# Editing a helical minibinder against 4-oxalocrotonate tautomerase

The starting design was a 63-residue minibinder that laid two helices against a largely helical face of the bacterial enzyme 4-oxalocrotonate tautomerase.

Target sequence: MPITVTTPRGELTEVGERTILPALTEALIAASGATGNAFFTRIVGGTVHVLDPSAVYAGGVNRPVVMVELKLPNIGLPDAASRAAFIAAATDIVDACAVEGHDREDTWVNILNAPDGGWGIGGVAYTGEALIAAVGAAAQLADAR

Starting design: SLHERQARGFAEAFREFMREFKAEMARRGPGLSVEEFARLFIRRLREAMREFAREFRREMRRQ

Co-folded model of the target and the binder:
Amino acid sequence: MPITVTTPRGELTEVGERTILPALTEALIAASGATGNAFFTRIVGGTVHVLDPSAVYAGGVNRPVVMVELKLPNIGLPDAASRAAFIAAATDIVDACAVEGHDREDTWVNILNAPDGGWGIGGVAYTGEALIAAVGAAAQLADAR
Amino acid sequence: SLHERQARGFAEAFREFMREFKAEMARRGPGLSVEEFARLFIRRLREAMREFAREFRREMRRQ
Repeated sequence: MPITVTTPRGELTEVGERTILPALTEALIAASGATGNAFFTRIVGGTVHVLDPSAVYAGGVNRPVVMVELKLPNIGLPDAASRAAFIAAATDIVDACAVEGHDREDTWVNILNAPDGGWGIGGVAYTGEALIAAVGAAAQLADAR
Repeated sequence: SLHERQARGFAEAFREFMREFKAEMARRGPGLSVEEFARLFIRRLREAMREFAREFRREMRRQ
């Protein structure tokens, strides 16, 4: 489940650039009810794209915006409440990783769900049903310990 | 639904974490390096999410 952060250089602190993905990962796992789930944790990944500030635009104007994109299988964060909770948490995480004076309105968070069967891992096209089963099996193994 | 209860519980736990973390930073004052801040933020966040998970699992067993 890729988390992509795109930011102009200078909008996140130097350490914020290294911190944001671990923090967003924890927030996604917790929001999904998957804390301690080895399978779910293993498939959360992400990238930070630090761009020249001249490459970042909003409203046709060169200015800083931090963009967070979350890609999920069809069954991920399935209701409006879970999506809203992650968006709020992700925005707070960006504020904590941003330089002083970062405008909260300049943090954009988008959630994109793949259609059923459009989730490829290791050459396998997962359905939502198959992912639920894999997450459930991993949760049962953790409880058995 | 289970997803709605999970979402509400997570949102409450995360807001509480942010409030508590901001209060801790205010008490410490401006003495942390950027790296110390980052390590503390992640550690406190992981602790808070583990605590939420334990409490939510206990609540689900009662229901």

The binder's first helix set Ala7 against target Ala81 and Ser82, Phe10 on a patch of target alanines, and Phe14 beside target Ala89, Asp92 and Ile93. Its second helix ran along the target from Val15 to Thr35, with salt bridges from binder Glu35 to target Arg18 and from binder Arg46 to target Glu26.

All structures and effects on binding described here came from a prediction model, not from laboratory experiments. Each design was compared with its parent sequence, the best one found up to that point.

## Q6S

The Q6S edit left the binder about as likely to bind, by the model. Binder Gln6 had touched target Gly33 and hydrogen-bonded to the backbone of Ala30, whereas the shorter serine made no consistent contact. That hydrogen bond apparently contributed little, and the edit was not kept.

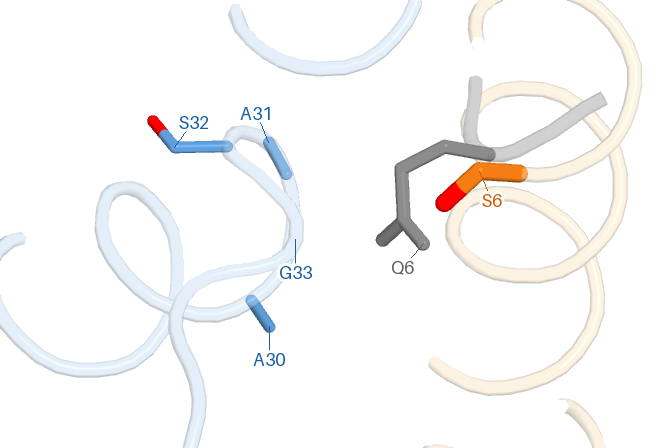
Q6S beside target Ala30 to Gly33, with the old side chain gray, the new one orange and target residues blue. Dashes in these pictures mark polar contacts in a single prediction; the text goes by what most predictions agree on, which may be fewer bonds.

## A7P

With A7P, the model judged binding less likely. Binder Ala7 had rested against target Ala81 and Ser82, but the proline design could not be placed reliably. Proline lacks the backbone amide hydrogen that a helix uses, so it probably disturbed the first helix. Alanine stayed.

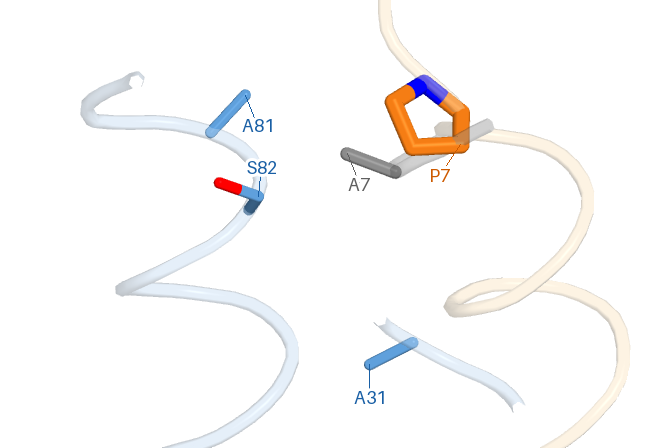
A7P laid onto the parent's pose, near target Ala31, Ala81 and Ser82.

## A38I

A38I made no appreciable difference to the predicted chance of binding. Binder Ala38 had met target Thr19, and isoleucine reached Val15 as well, while binder Ile42 lost target Pro22. The site seemed to accept a larger side chain without rewarding it, and the parent sequence stood.

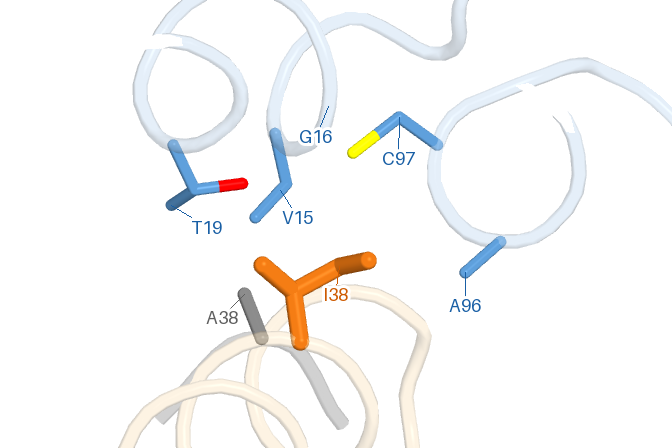
A38I with target residues including Val15, Thr19 and Ala96.

## A38N

The A38N design was about as likely to bind as its parent, by the model. Asparagine also reached target Val15, and it added a hydrogen bond to Thr19. Such a bond may merely replace one that each partner already makes with water. The edit was dropped.

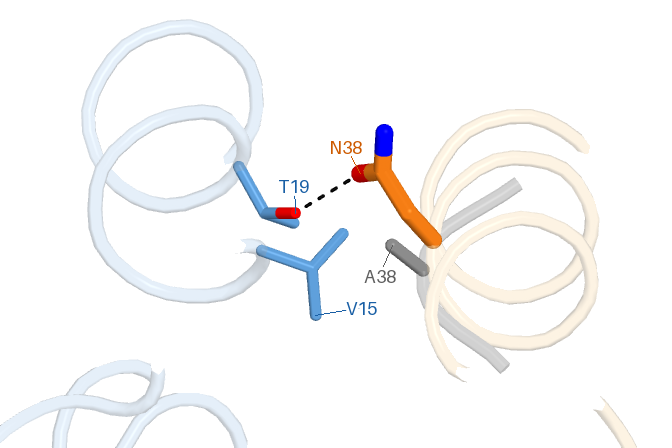
A38N next to target Val15 and Thr19.

## F10M and E35Y

Together, F10M and E35Y lowered the modelled likelihood of binding. Binder Phe10 had covered target Ala27, Ala30, Ala31, Ala85 and Ala89, and binder Glu35 had paired with target Arg18. The new complex was too uncertain for its contacts to be read, and this design alone could not separate loss of the ring from loss of the charge. Neither edit was kept.

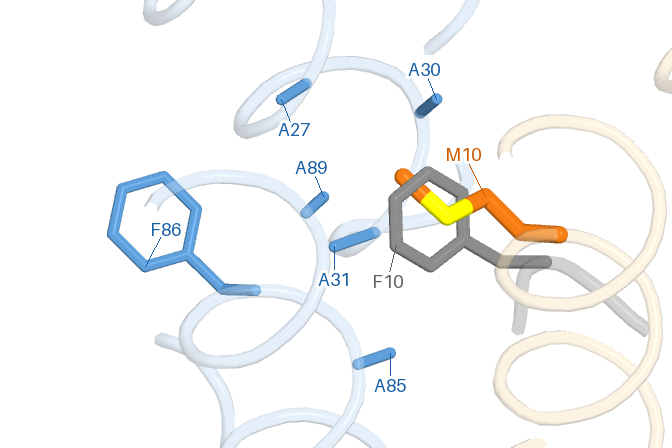
F10M among target Ala27, Ala30, Ala31, Ala85, Phe86 and Ala89.

## Q6H

Q6H made the binder far more likely to bind, by the model. Histidine gave up the glutamine's hydrogen bond to target Ala30, kept the contact with Gly33 and added one with Ala31. A flat ring may fit well over such small residues, where the target backbone lies near the surface. Since serine had lost the same bond at no evident cost, shape seemed to matter more here than hydrogen bonding. Q6H entered the parent sequence.

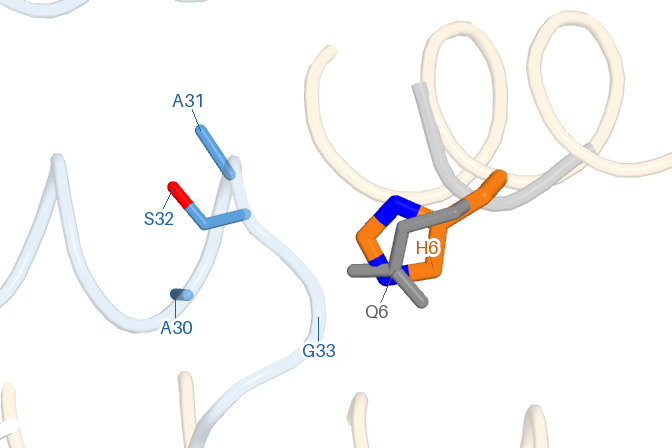
Q6H beside target Ala30, Ala31, Ser32 and Gly33.

## F14I

Binding became less likely in the model after F14I. Binder Phe14 had spanned target Ala89, Asp92 and Ile93, but isoleucine retained only Ala89. The shorter, branched side chain probably could not cover the surface that the ring had, and the edit was discarded.

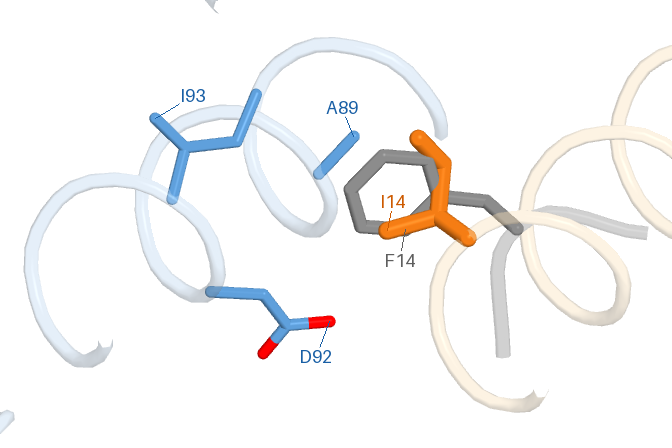
F14I facing target Ala89, Asp92 and Ile93.

## F14W

The model rated the F14W design more likely to bind. Tryptophan preserved the contacts with target Ala89, Asp92 and Ile93 and added a hydrogen bond to Asp92. Its indole offers both a broad nonpolar face and an NH donor, which plausibly suited a greasy patch with an acidic edge. F14W joined Q6H in the parent sequence.

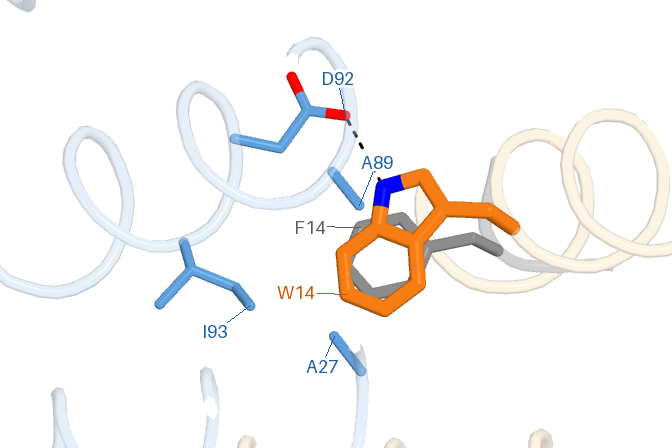
F14W with target Ala27, Ala89, Asp92 and Ile93.

## E35Y and F37L

Combining E35Y with F37L left the predicted likelihood of binding essentially unchanged. Tyrosine only grazed target Val15, against which binder Glu35 had rested, and leucine lost the contact of binder Phe37 with target Ala96. Both contacts looked dispensable, which also suggested that F10M had been the costly partner of E35Y earlier. Neither edit was carried forward.

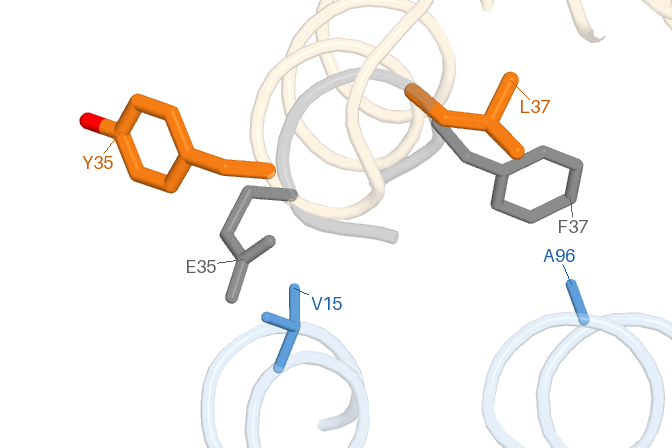
E35Y and F37L near target Val15 and Ala96.

## E4H and V34A

A design carrying E4H and V34A was, by the model, neither more nor less likely to bind. Binder position 4 stayed at the fringe, brushing target Asp79 and now Ala81. Alanine at binder position 34 kept target Val15 but lost Thr13, a trimming that the interface appeared to tolerate. The parent sequence was retained.

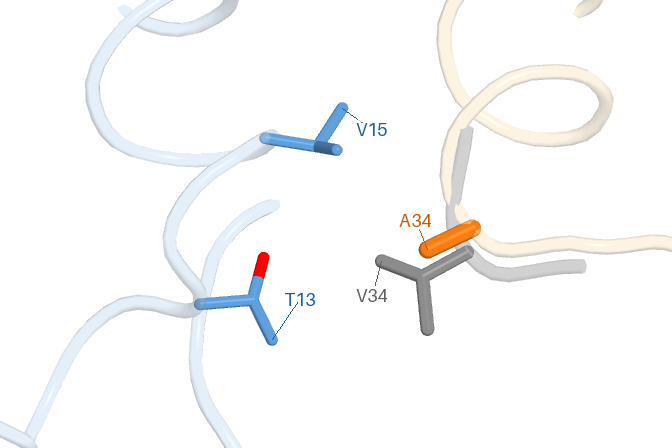
V34A beside target Thr13 and Val15.

## R46M

R46M left the binder far less likely to bind, according to the model. Methionine still lay against target Glu26 but could not form the salt bridge that binder Arg46 had made. Several contacts shifted elsewhere, but much the same shifts had accompanied E4H and V34A without penalty. The lost charge pair was therefore the likeliest cause, and arginine stayed.

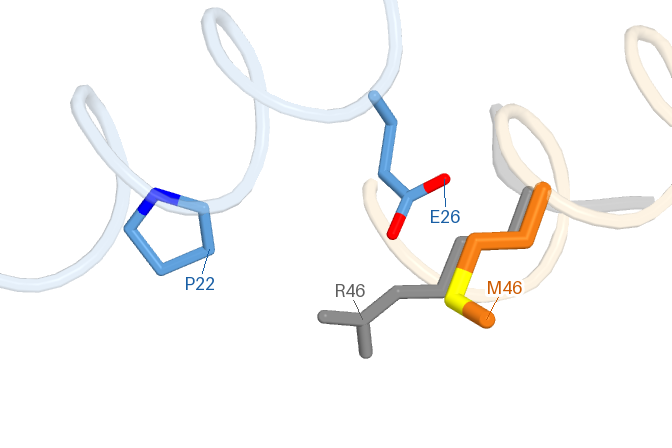
R46M with target Pro22 and Glu26.

## F10N

The computed chance of binding fell sharply with F10N. Binder Phe10 had lain across target Ala30, Ala31, Ala85 and Ala89, and with asparagine the model found no dependable binding arrangement. A small polar amide is probably a poor match for a bed of methyl groups, which offers it few hydrogen-bond partners. The edit was rejected.

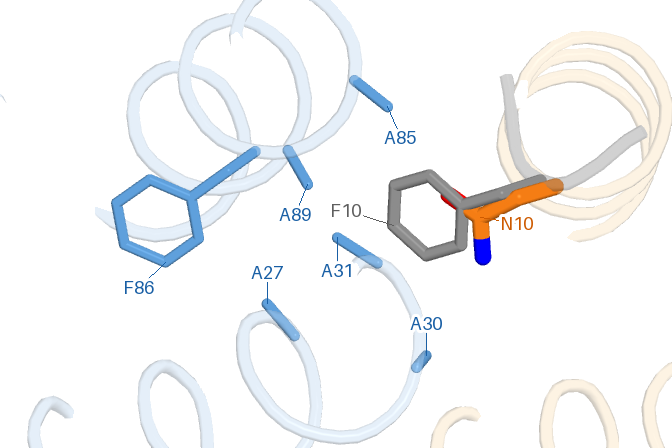
F10N among target Ala27, Ala30, Ala31, Ala85, Phe86 and Ala89.

## A7L

By the model, A7L made binding much less likely. Leucine met target Ala81 and Ser82 just as alanine had, but binder His3, Phe10 and Leu45 lost their contacts with target Pro78, Ala89 and Ile93, respectively. New hydrogen bonds from binder His3 and His6 evidently did not compensate. Extra bulk at a point of close approach may have shifted the binder on the target, and Ala7 was retained.

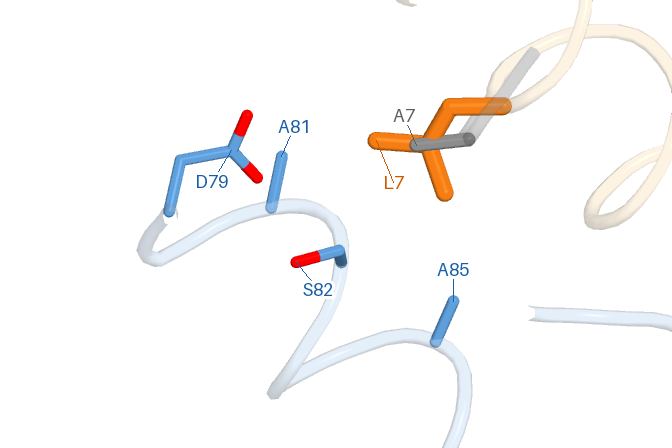
A7L near target Asp79, Ala81, Ser82 and Ala85.

## V34E and I42M

The pair V34E and I42M gave a design that the model found more likely to bind. Glutamate kept the valine's contacts with target Thr13 and Val15. Methionine kept the isoleucine's contacts with target Pro22 and Ala23 and extended to Thr19, while binder Trp14 gained target Ala27. A flexible methionine might fit this surface better, and glutamate might suit the start of a helix better than valine, but neither edit was tested alone. Both entered the parent sequence.

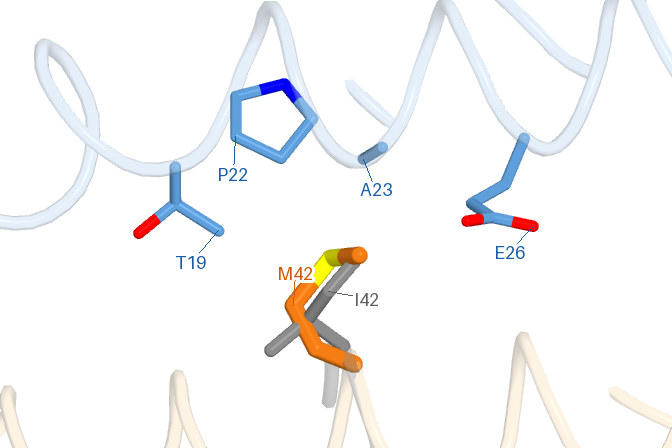
I42M alongside target Thr19, Pro22, Ala23 and Glu26.

## R50L

After R50L, binding was predicted to be about as likely as before. Arginine and leucine alike made only glancing contact with target Thr35. Unlike binder Arg46, this arginine had no salt bridge with the target to lose, which probably explained the tolerance. The edit was not adopted.

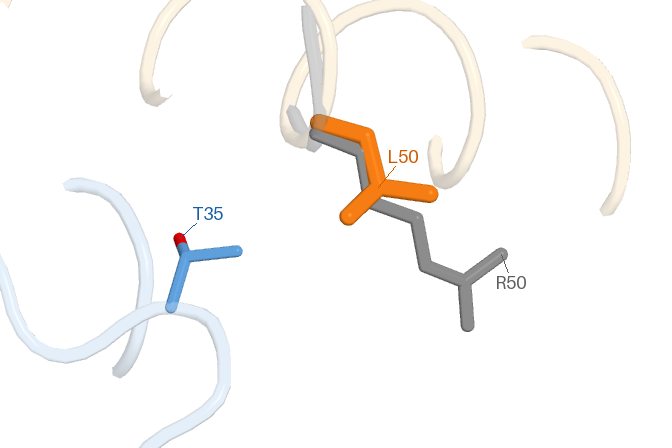
R50L near target Thr35.

## A11S and W14L

A11S with W14L made the binder less likely to bind, by the model. Binder position 11 only skimmed target Ala85, before and after. Leucine at binder position 14 kept target Ala89 but lost Ala27, Asp92 and Ile93, along with the hydrogen bond. The resemblance to F14I pointed to the missing ring, although a contribution from the serine could not be excluded. Both edits were dropped.

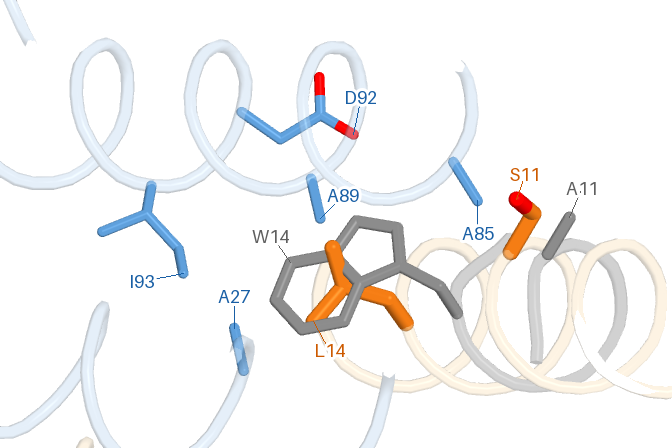
W14L and A11S with target Ala27, Ala85, Ala89, Asp92 and Ile93.

## E35L

The modelled likelihood of binding held steady with E35L. Leucine gave up the salt bridge from binder Glu35 to target Arg18 and scarcely reached target Val15. This charge pair, near one end of the interface, may have been too exposed to water to contribute much. The parent sequence stood.

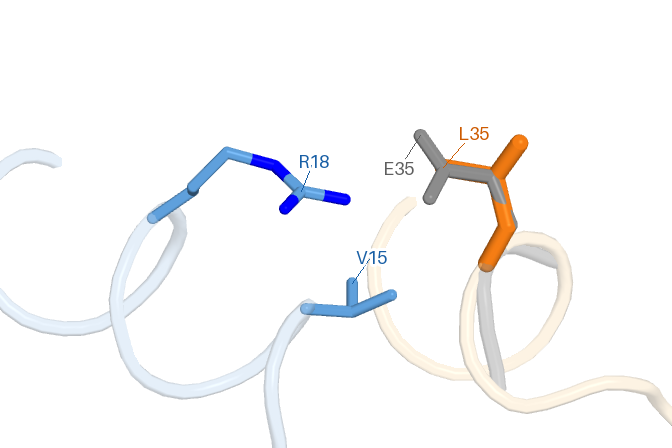
E35L beside target Val15 and Arg18.

## M42L

M42L produced a design about as likely to bind as its parent, by the model. Leucine held target Pro22 and Ala23 but lost Thr19, while binder Leu45 regained target Ile93. The methionine's reach to target Thr19 thus seemed inessential, leaving the earlier gain from V34E and I42M without a clear explanation in the contacts. Methionine was kept.

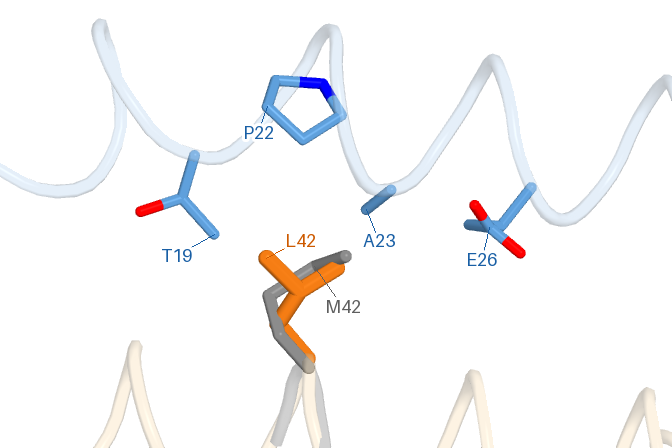
M42L alongside target Thr19, Pro22, Ala23 and Glu26.

## The final design: Q6H, F14W, V34E and I42M

The best design carried these four edits. By the model it was far more likely to bind than the starting design, and its interface was predicted with confidence.

Final sequence: SLHERHARGFAEAWREFMREFKAEMARRGPGLSEEEFARLFMRRLREAMREFAREFRREMRRQ

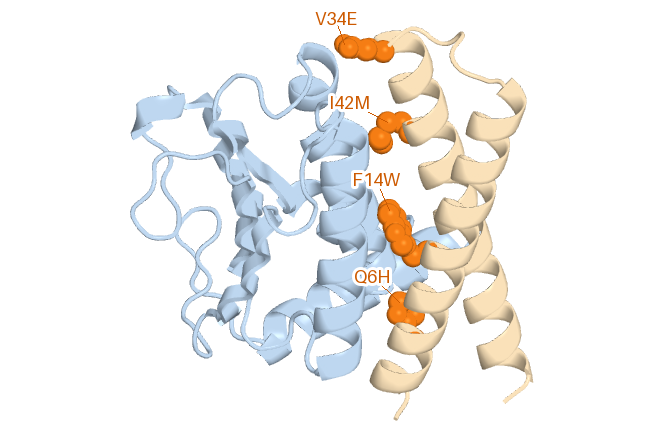
The whole final complex, with the target pale blue, the binder pale orange and side chains that differ from the start as orange spheres.

## What the target wanted from a binder

On the binder's first helix, the predictions favored rings laid over the target's small side chains: His6 against target Ala31 and Gly33, Phe10 on the alanine patch, and Trp14 across target Ala89 and Ile93 with a hydrogen bond to Asp92. Among them, binder position 7 did best as a small, helix-forming alanine. On the second helix, the predictions favored a positive charge at binder position 46, opposite target Glu26. They also favored binder Glu34 and Met42 as a pair, although leucine served about as well at 42.

The changes to avoid, by the model, were proline or bulk at binder position 7, loss of the ring at 10, smaller aliphatic side chains at 14, and loss of the charge at 46. Binder positions 4, 35, 37, 38 and 50 tolerated the edits tried, and neither an added hydrogen bond at 38 nor a lost salt bridge at 35 appreciably moved the prediction.